# Nanobody designs against an acyl-CoA thioesterase

The target is an acyl-CoA thioesterase from Alphaproteobacteria, possibly one domain of the full protein. All structures and binding outcomes here are computational predictions, not measurements.

Target: MGEDAFIWRRRVGFGDCDPARIAYTGKIPDFALEAIDAFWEDLLDGTNWFRMNVDLGIGCPFVHMEMDFKAPITPRTPLFCHVEPARLGTTSITFRVTGVQEERTCFVASFVAVFVREGELKKIPVPEHIRAALRGRFAHLRET

Starting nanobody: EVQLVESGGGLVQAGGSLRLSCVASGIDDGLPNMAWYRQPPGNERDWVATIDIVRKRYADSVKGRFTVSRDNAKNTLYLQMNSLEPEDTATYYCWDKLDKIWGQGTLVTVSS

The two are predicted to dock like this:
Amino acid sequence: MGEDAFIWRRRVGFGDCDPARIAYTGKIPDFALEAIDAFWEDLLDGTNWFRMNVDLGIGCPFVHMEMDFKAPITPRTPLFCHVEPARLGTTSITFRVTGVQEERTCFVASFVAVFVREGELKKIPVPEHIRAALRGRFAHLRET
Amino acid sequence: EVQLVESGGGLVQAGGSLRLSCVASGIDDGLPNMAWYRQPPGNERDWVATIDIVRKRYADSVKGRFTVSRDNAKNTLYLQMNSLEPEDTATYYCWDKLDKIWGQGTLVTVSS
């Protein structure tokens, strides 16, 4: 039950691709960010980044990202993005995102976000309702 | 529309084996996040195994005895059940997490 991965399906269009008909390298981080936004919406019953800011007064800016590109992404089939929290700190969360197309890993990425009060850049502790939701879904979540 | 149909259930002696199949229709991009659940008579539906695009996971009660797999070319999910015990008696369901669709179930009865 609490081991359920989140997988987000994205159609890859020609507008995402260069003339060689593969996704632009610069577009690929956007696929991962879209998947993380969808993860929040799924975890928090419809609360995405926008609603987190507006309805909860919480910002979650990213402070670090890294990405390994493993294979080209084409418009022939959907991209599936696997999103999981790899670590939950006092004021931060680390996401691992894996993009897969046709059972081939296309990228592996890590994103670190911090929690701040909306309109400020001062870090706050991970809100308890968010920490509880993550614990309830991810039994192997590493907390530090 | 996505539909899931399980098969392969039946009566088997303790210590025996069965292989369940779950055939998906209405799918054109594979089975990226699938699970098996089981419902023992008179009880709630319990998680058994999950297979996604990254890993496989199993409930502690079936580890080492059950193996989940899939064949995306056939749109089919499998559950290989070995060393069956009477406690494994249940209706087994496949679950498509992405599309949020259950199969209709297949009954497995393990006799001593």

Residues are numbered sequentially along each chain, without an antibody numbering scheme.

The nanobody lies across the target's strands and N-terminal loop. Its Pro32, Ile53 and Leu98 gather around target Phe80, while Asn33 and Ile53 touch target Ile7. Salt bridges join binder Asp29, Arg55, Arg57 and Lys97 to target Arg9, Glu84, Glu3 and Asp4, respectively. This design is the first baseline.

## 1. N33Q/L98F

Against the baseline, N33Q/L98F is predicted to give a better binder. In CDR1, Gln33 keeps the hydrogen bond to the backbone of target Ala5 and the contact with Ile7. In CDR3, Leu98 touches only target Phe80, whereas Phe98 also reaches Ile7 and Arg9. The ring plausibly covers more nonpolar surface, though neither mutation is tested alone. Both carry forward.

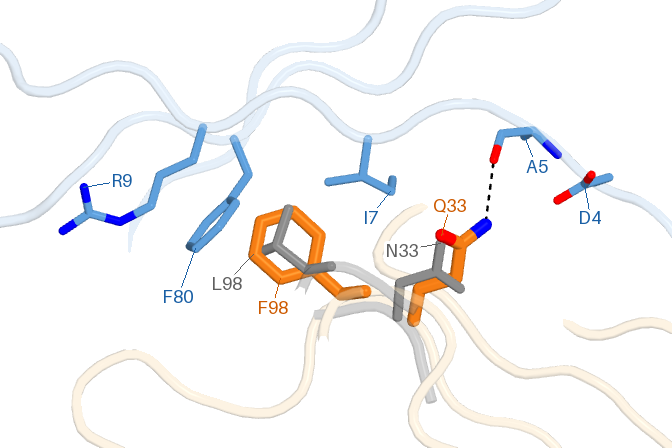
N33Q/L98F near target Ala5, Ile7, Arg9 and Phe80, with old side chains gray, new ones orange and target residues blue. These views use one predicted model apiece and draw its polar contacts as dashes; the text follows the consensus of the predictions, so the two can differ.

## 2. P32Y/F98Y

With P32Y/F98Y, predicted affinity falls far below the baseline. Pro32 and Phe98 both rest against target Ile7 and Phe80, but the variant cannot be placed reliably. Two tyrosines may crowd this patch or bury unpaired hydroxyls. The baseline stays.

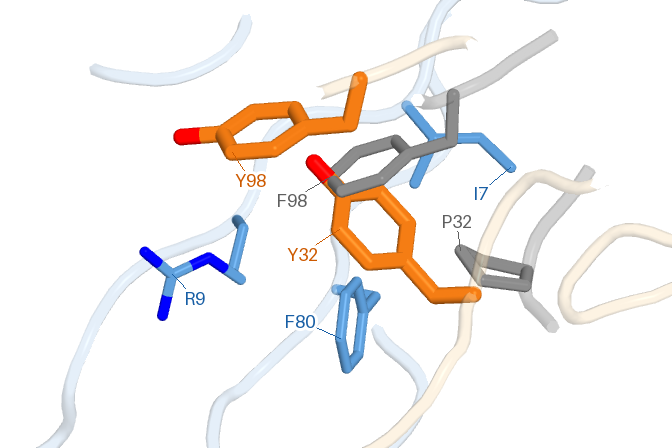
P32Y/F98Y beside target Ile7, Arg9 and Phe80.

## 3. P32I/R55K

Relative to the baseline, P32I/R55K is predicted to bind better. Ile32 meets target Ile7 and Phe80 as proline does, with a branched side chain that may fit them more closely. In CDR2, Lys55 keeps the salt bridge to target Glu84 without arginine's closeness to the like-charged target Arg96. Binder Thr50 also gains a hydrogen bond to Asp4, and binder Asp52 now touches Ile7. Both mutations enter the baseline.

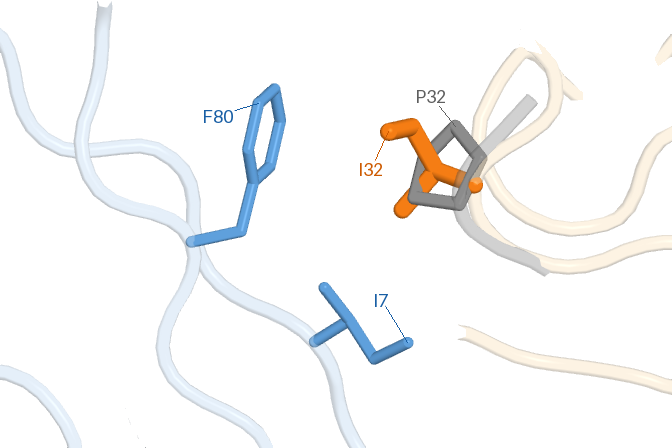
P32I beside target Ile7 and Phe80.

## 4. I53V/F98V

I53V/F98V is predicted to leave a much poorer binder, and its pose is uncertain. In the baseline, Ile53 of CDR2 nestles among target Ile7, Phe80, His82 and Val100, and Phe98 covers the same patch from another side. Shrinking both probably leaves gaps. Neither mutation is kept.

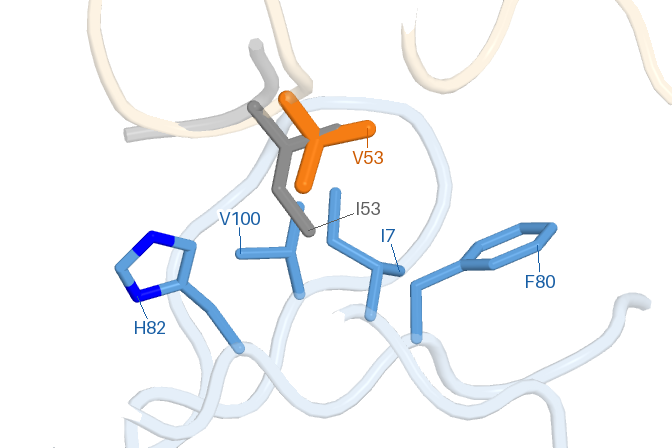
I53V among target Ile7, Phe80, His82 and Val100.

## 5. D29V/W95M

For D29V/W95M, computed affinity drops sharply, with no dependable pose. Asp29 in CDR1 pairs with target Arg9 and touches Pro78 and Phe80; valine cannot make that salt bridge. Binder Trp95 has no steady target contact but may support CDR3, so either loss could matter. The baseline stands.

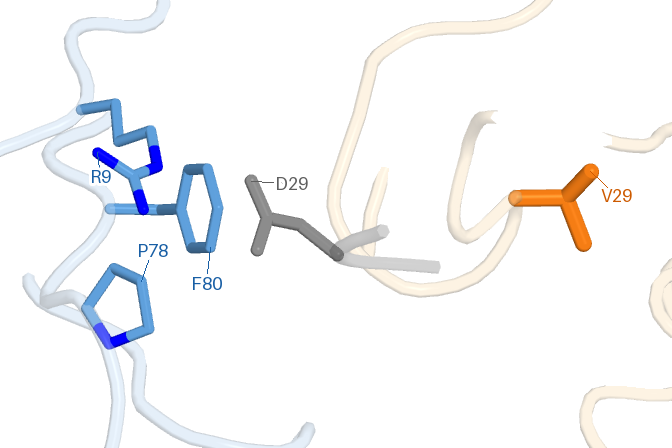
D29V, overlaid on the earlier design's pose, near target Arg9, Pro78 and Phe80.

## 6. T50L/F98M

T50L/F98M is expected to bind worse than the baseline. In CDR2, Leu50 still touches target Asp4 but lacks threonine's hydrogen bond to it. Met98 retains target Ile7 and Phe80 but loses Arg9. A new contact between binder Trp47 and target Gly2 apparently does not compensate, and the pair is dropped.

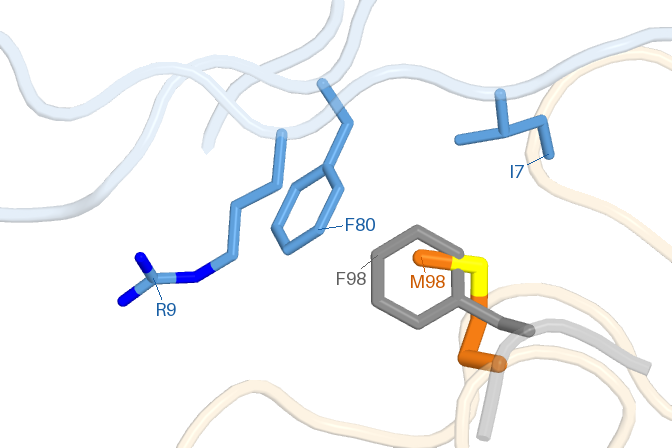
F98M beside target Ile7, Arg9 and Phe80.

## 7. T50D/D52E

T50D/D52E is predicted to make a far weaker binder, with no settled position on the target. Asp50 would put a negative charge where threonine hydrogen-bonds to target Asp4, inviting repulsion. Binder Asp52 touches Ile7 and hydrogen-bonds to His82, and the longer glutamate may overshoot. The baseline is unchanged.

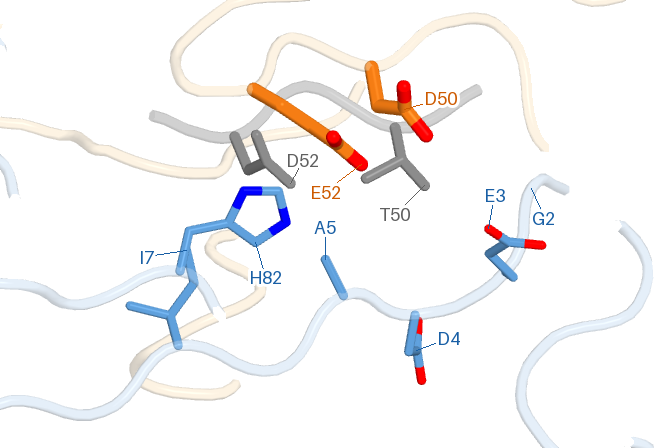
T50D/D52E near target Glu3, Asp4, Ile7 and His82.

## 8. D29G/V54P

With D29G/V54P, expected affinity is far lower and the pose is unresolved. Gly29 has no side chain to pair with target Arg9. Pro54 replaces a valine lying against target His82 and Thr98 and could distort CDR2. Both are discarded.

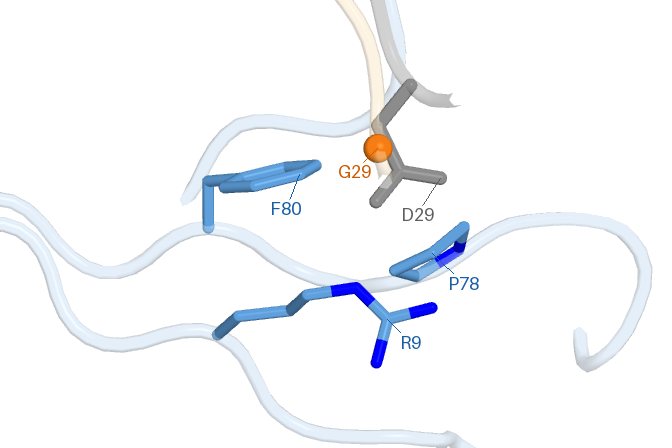
D29G near target Arg9, Pro78 and Phe80.

## 9. G30F/I32P

Relative to the baseline, G30F/I32P is predicted to bind much worse. Phe30 reaches target Phe80 and Glu102, where glycine has no steady contact. Pro32 still meets Ile7 and Phe80, and binder Arg57 gains a hydrogen bond to the Glu3 backbone. These contacts do not explain the decline; replacing glycine while restoring proline may strain CDR1. The baseline holds.

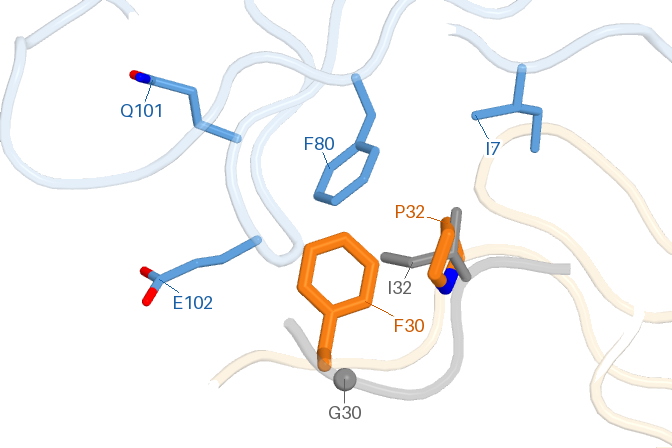
G30F/I32P near target Ile7, Phe80 and Glu102.

## 10. K97I/D99N

K97I/D99N is predicted to give a stronger binder. In CDR3, Lys97 forms a salt bridge with target Asp4 but sits near the positive Arg137. Ile97 gives up both and leans against Glu3. Position 99 has no steady target contact before or after.

Binder Thr50 switches its hydrogen bond from Asp4 to the Gly2 backbone, Trp47 touches Gly2, and Arg57 hydrogen-bonds to His140, while Asn72 loses its packing against Glu103. Relief of repulsion and a better-seated target N-terminus may outweigh the lost bridge. This becomes the baseline.

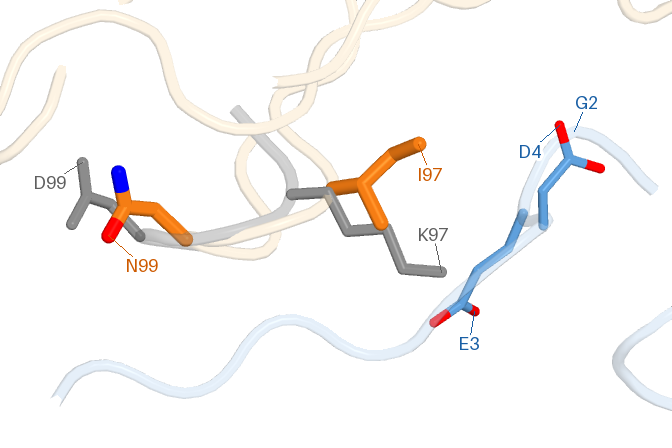
K97I/D99N near target Gly2, Glu3 and Asp4.

## 11. D29V/K55Y

For D29V/K55Y, modelled affinity falls steeply, and no pose is trustworthy. The mutations remove the charges that bridge binder Asp29 to target Arg9 and binder Lys55 to target Glu84. Neither valine nor tyrosine can replace such a pairing, a likely reason for the drop. The baseline stays.

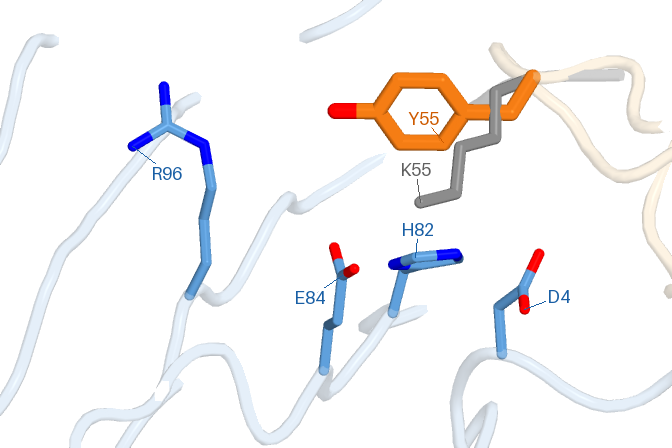
K55Y, overlaid on the earlier design's pose, near target Asp4, His82, Glu84 and Arg96.

## 12. D52H/R57N

D52H/R57N is expected to bind far worse than the baseline. His52 touches target Ile7 and His82 but loses the hydrogen bond to His82. Arg57 in CDR2 bridges to target Asp4 and hydrogen-bonds to His140 and the Met1 backbone, whereas the short, neutral Asn57 holds no steady contact. Binder Tyr37 gains a hydrogen bond to Glu3, apparently too little in return. Neither mutation is retained.

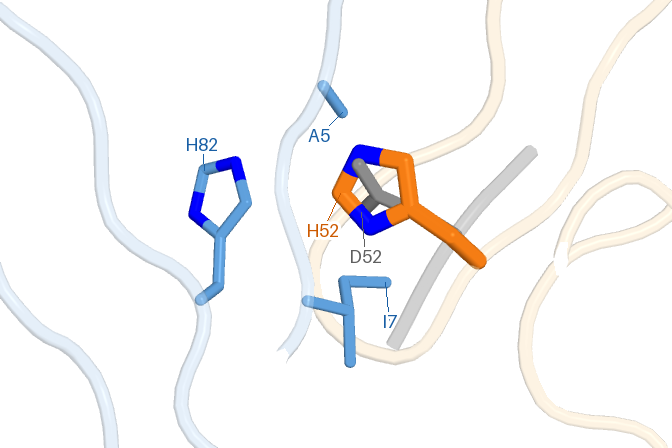
D52H near target Ala5, Ile7 and His82.

## 13. I32V/F98T

I32V/F98T is predicted to leave a much weaker binder. Val32 preserves the contacts with target Ile7 and Phe80, but the small, polar Thr98 loses both. Binder Arg57 also loses its hydrogen bond to His140. Uncovering the hydrophobic patch is a plausible cause. The baseline remains.

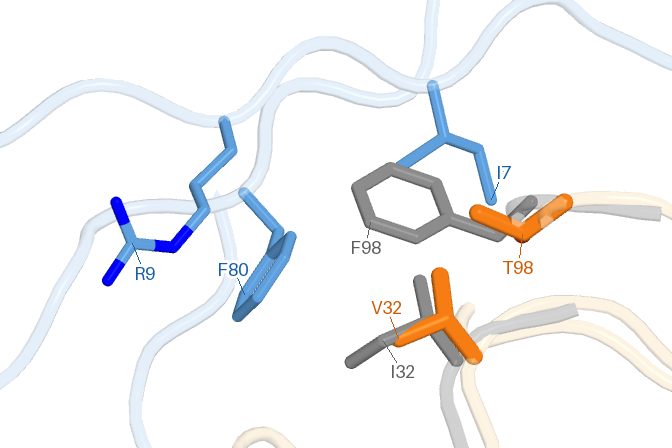
I32V/F98T beside target Ile7, Arg9 and Phe80.

## 14. R57K/F98K

With R57K/F98K, predicted affinity decreases. Lys57 only grazes target Glu3 and Glu84, suggesting that charge alone cannot replace arginine's reach and hydrogen bonding. Lys98 leaves the nonpolar Ile7 and Phe80. Binder Thr50 loses its bond to Gly2, Ile97 shifts from Glu3 to Asp4, and Asn72 regains packing against Glu103. The pair is set aside.

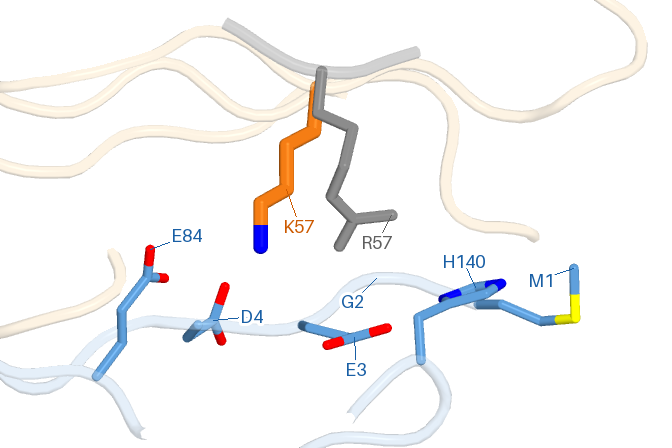
R57K near target Met1, Glu3, Asp4, Glu84 and His140.

## 15. I32V/I97V

Relative to the baseline, I32V/I97V is predicted to bind worse. Each side chain loses one carbon. Val32 still meets target Ile7 and Phe80, perhaps less snugly, while Val97 no longer holds Glu3. The baseline keeps both isoleucines.

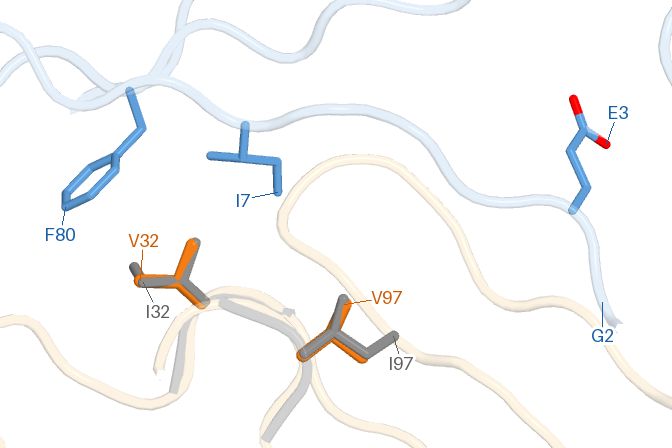
I32V/I97V near target Gly2, Glu3, Ile7 and Phe80.

## 16. I32V/D52L

I32V/D52L is predicted to give a far poorer binder, without a reliable pose. Val32 offers less bulk to target Ile7 and Phe80, and Leu52 cannot hydrogen-bond to target His82. Since designs 13 and 15 stay docked with Val32, Leu52 is the likelier disruption. Neither is adopted.

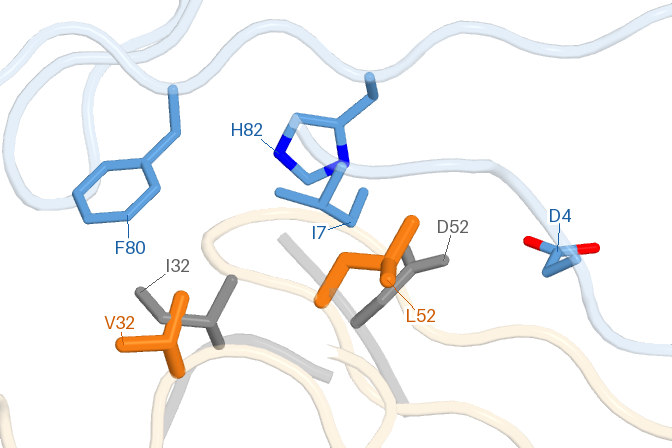
I32V/D52L near target Asp4, Ile7, Phe80 and His82.

## The resulting nanobody

Design 10, carrying P32I/N33Q/R55K/K97I/L98F/D99N, is the best overall. It is predicted to bind far better than the start, and its interface is modelled with confidence.

Final sequence: EVQLVESGGGLVQAGGSLRLSCVASGIDDGLIQMAWYRQPPGNERDWVATIDIVKKRYADSVKGRFTVSRDNAKNTLYLQMNSLEPEDTATYYCWDIFNKIWGQGTLVTVSS

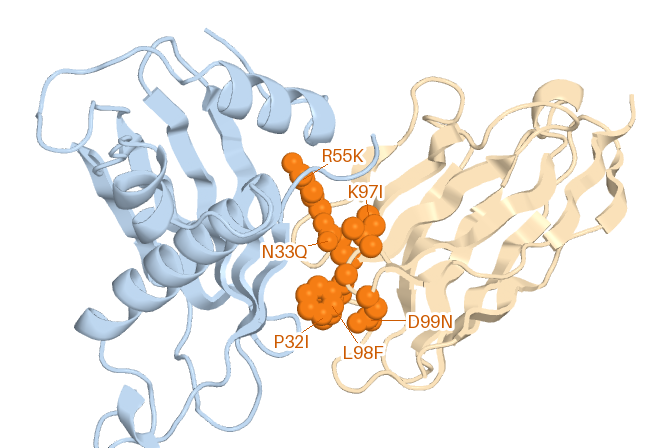
The final complex, with the target pale blue, the binder pale orange and side chains that differ from the start as orange spheres.

## What this target wants

The predictions favor substantial nonpolar side chains over target Ile7 and Phe80: binder Ile32, Ile53 and Phe98, with Val54 alongside on His82 and Thr98.

Around this core, they favor specific polar partners. Binder Asp29 pairs with target Arg9, Lys55 with Glu84, and Asp52 with His82. Arg57 links Asp4, Met1 and His140, while Gln33 and Thr50 hydrogen-bond to the target's N-terminal backbone. Uncharged Ile97 appears to suit the spot near target Glu3 and Arg137.

Because mutations come in pairs, individual preferences remain inferences. The predictions argue against shrinking the core side chains or making them polar, placing an acid near target Asp4, and replacing binder Asp29, Asp52 or Arg57.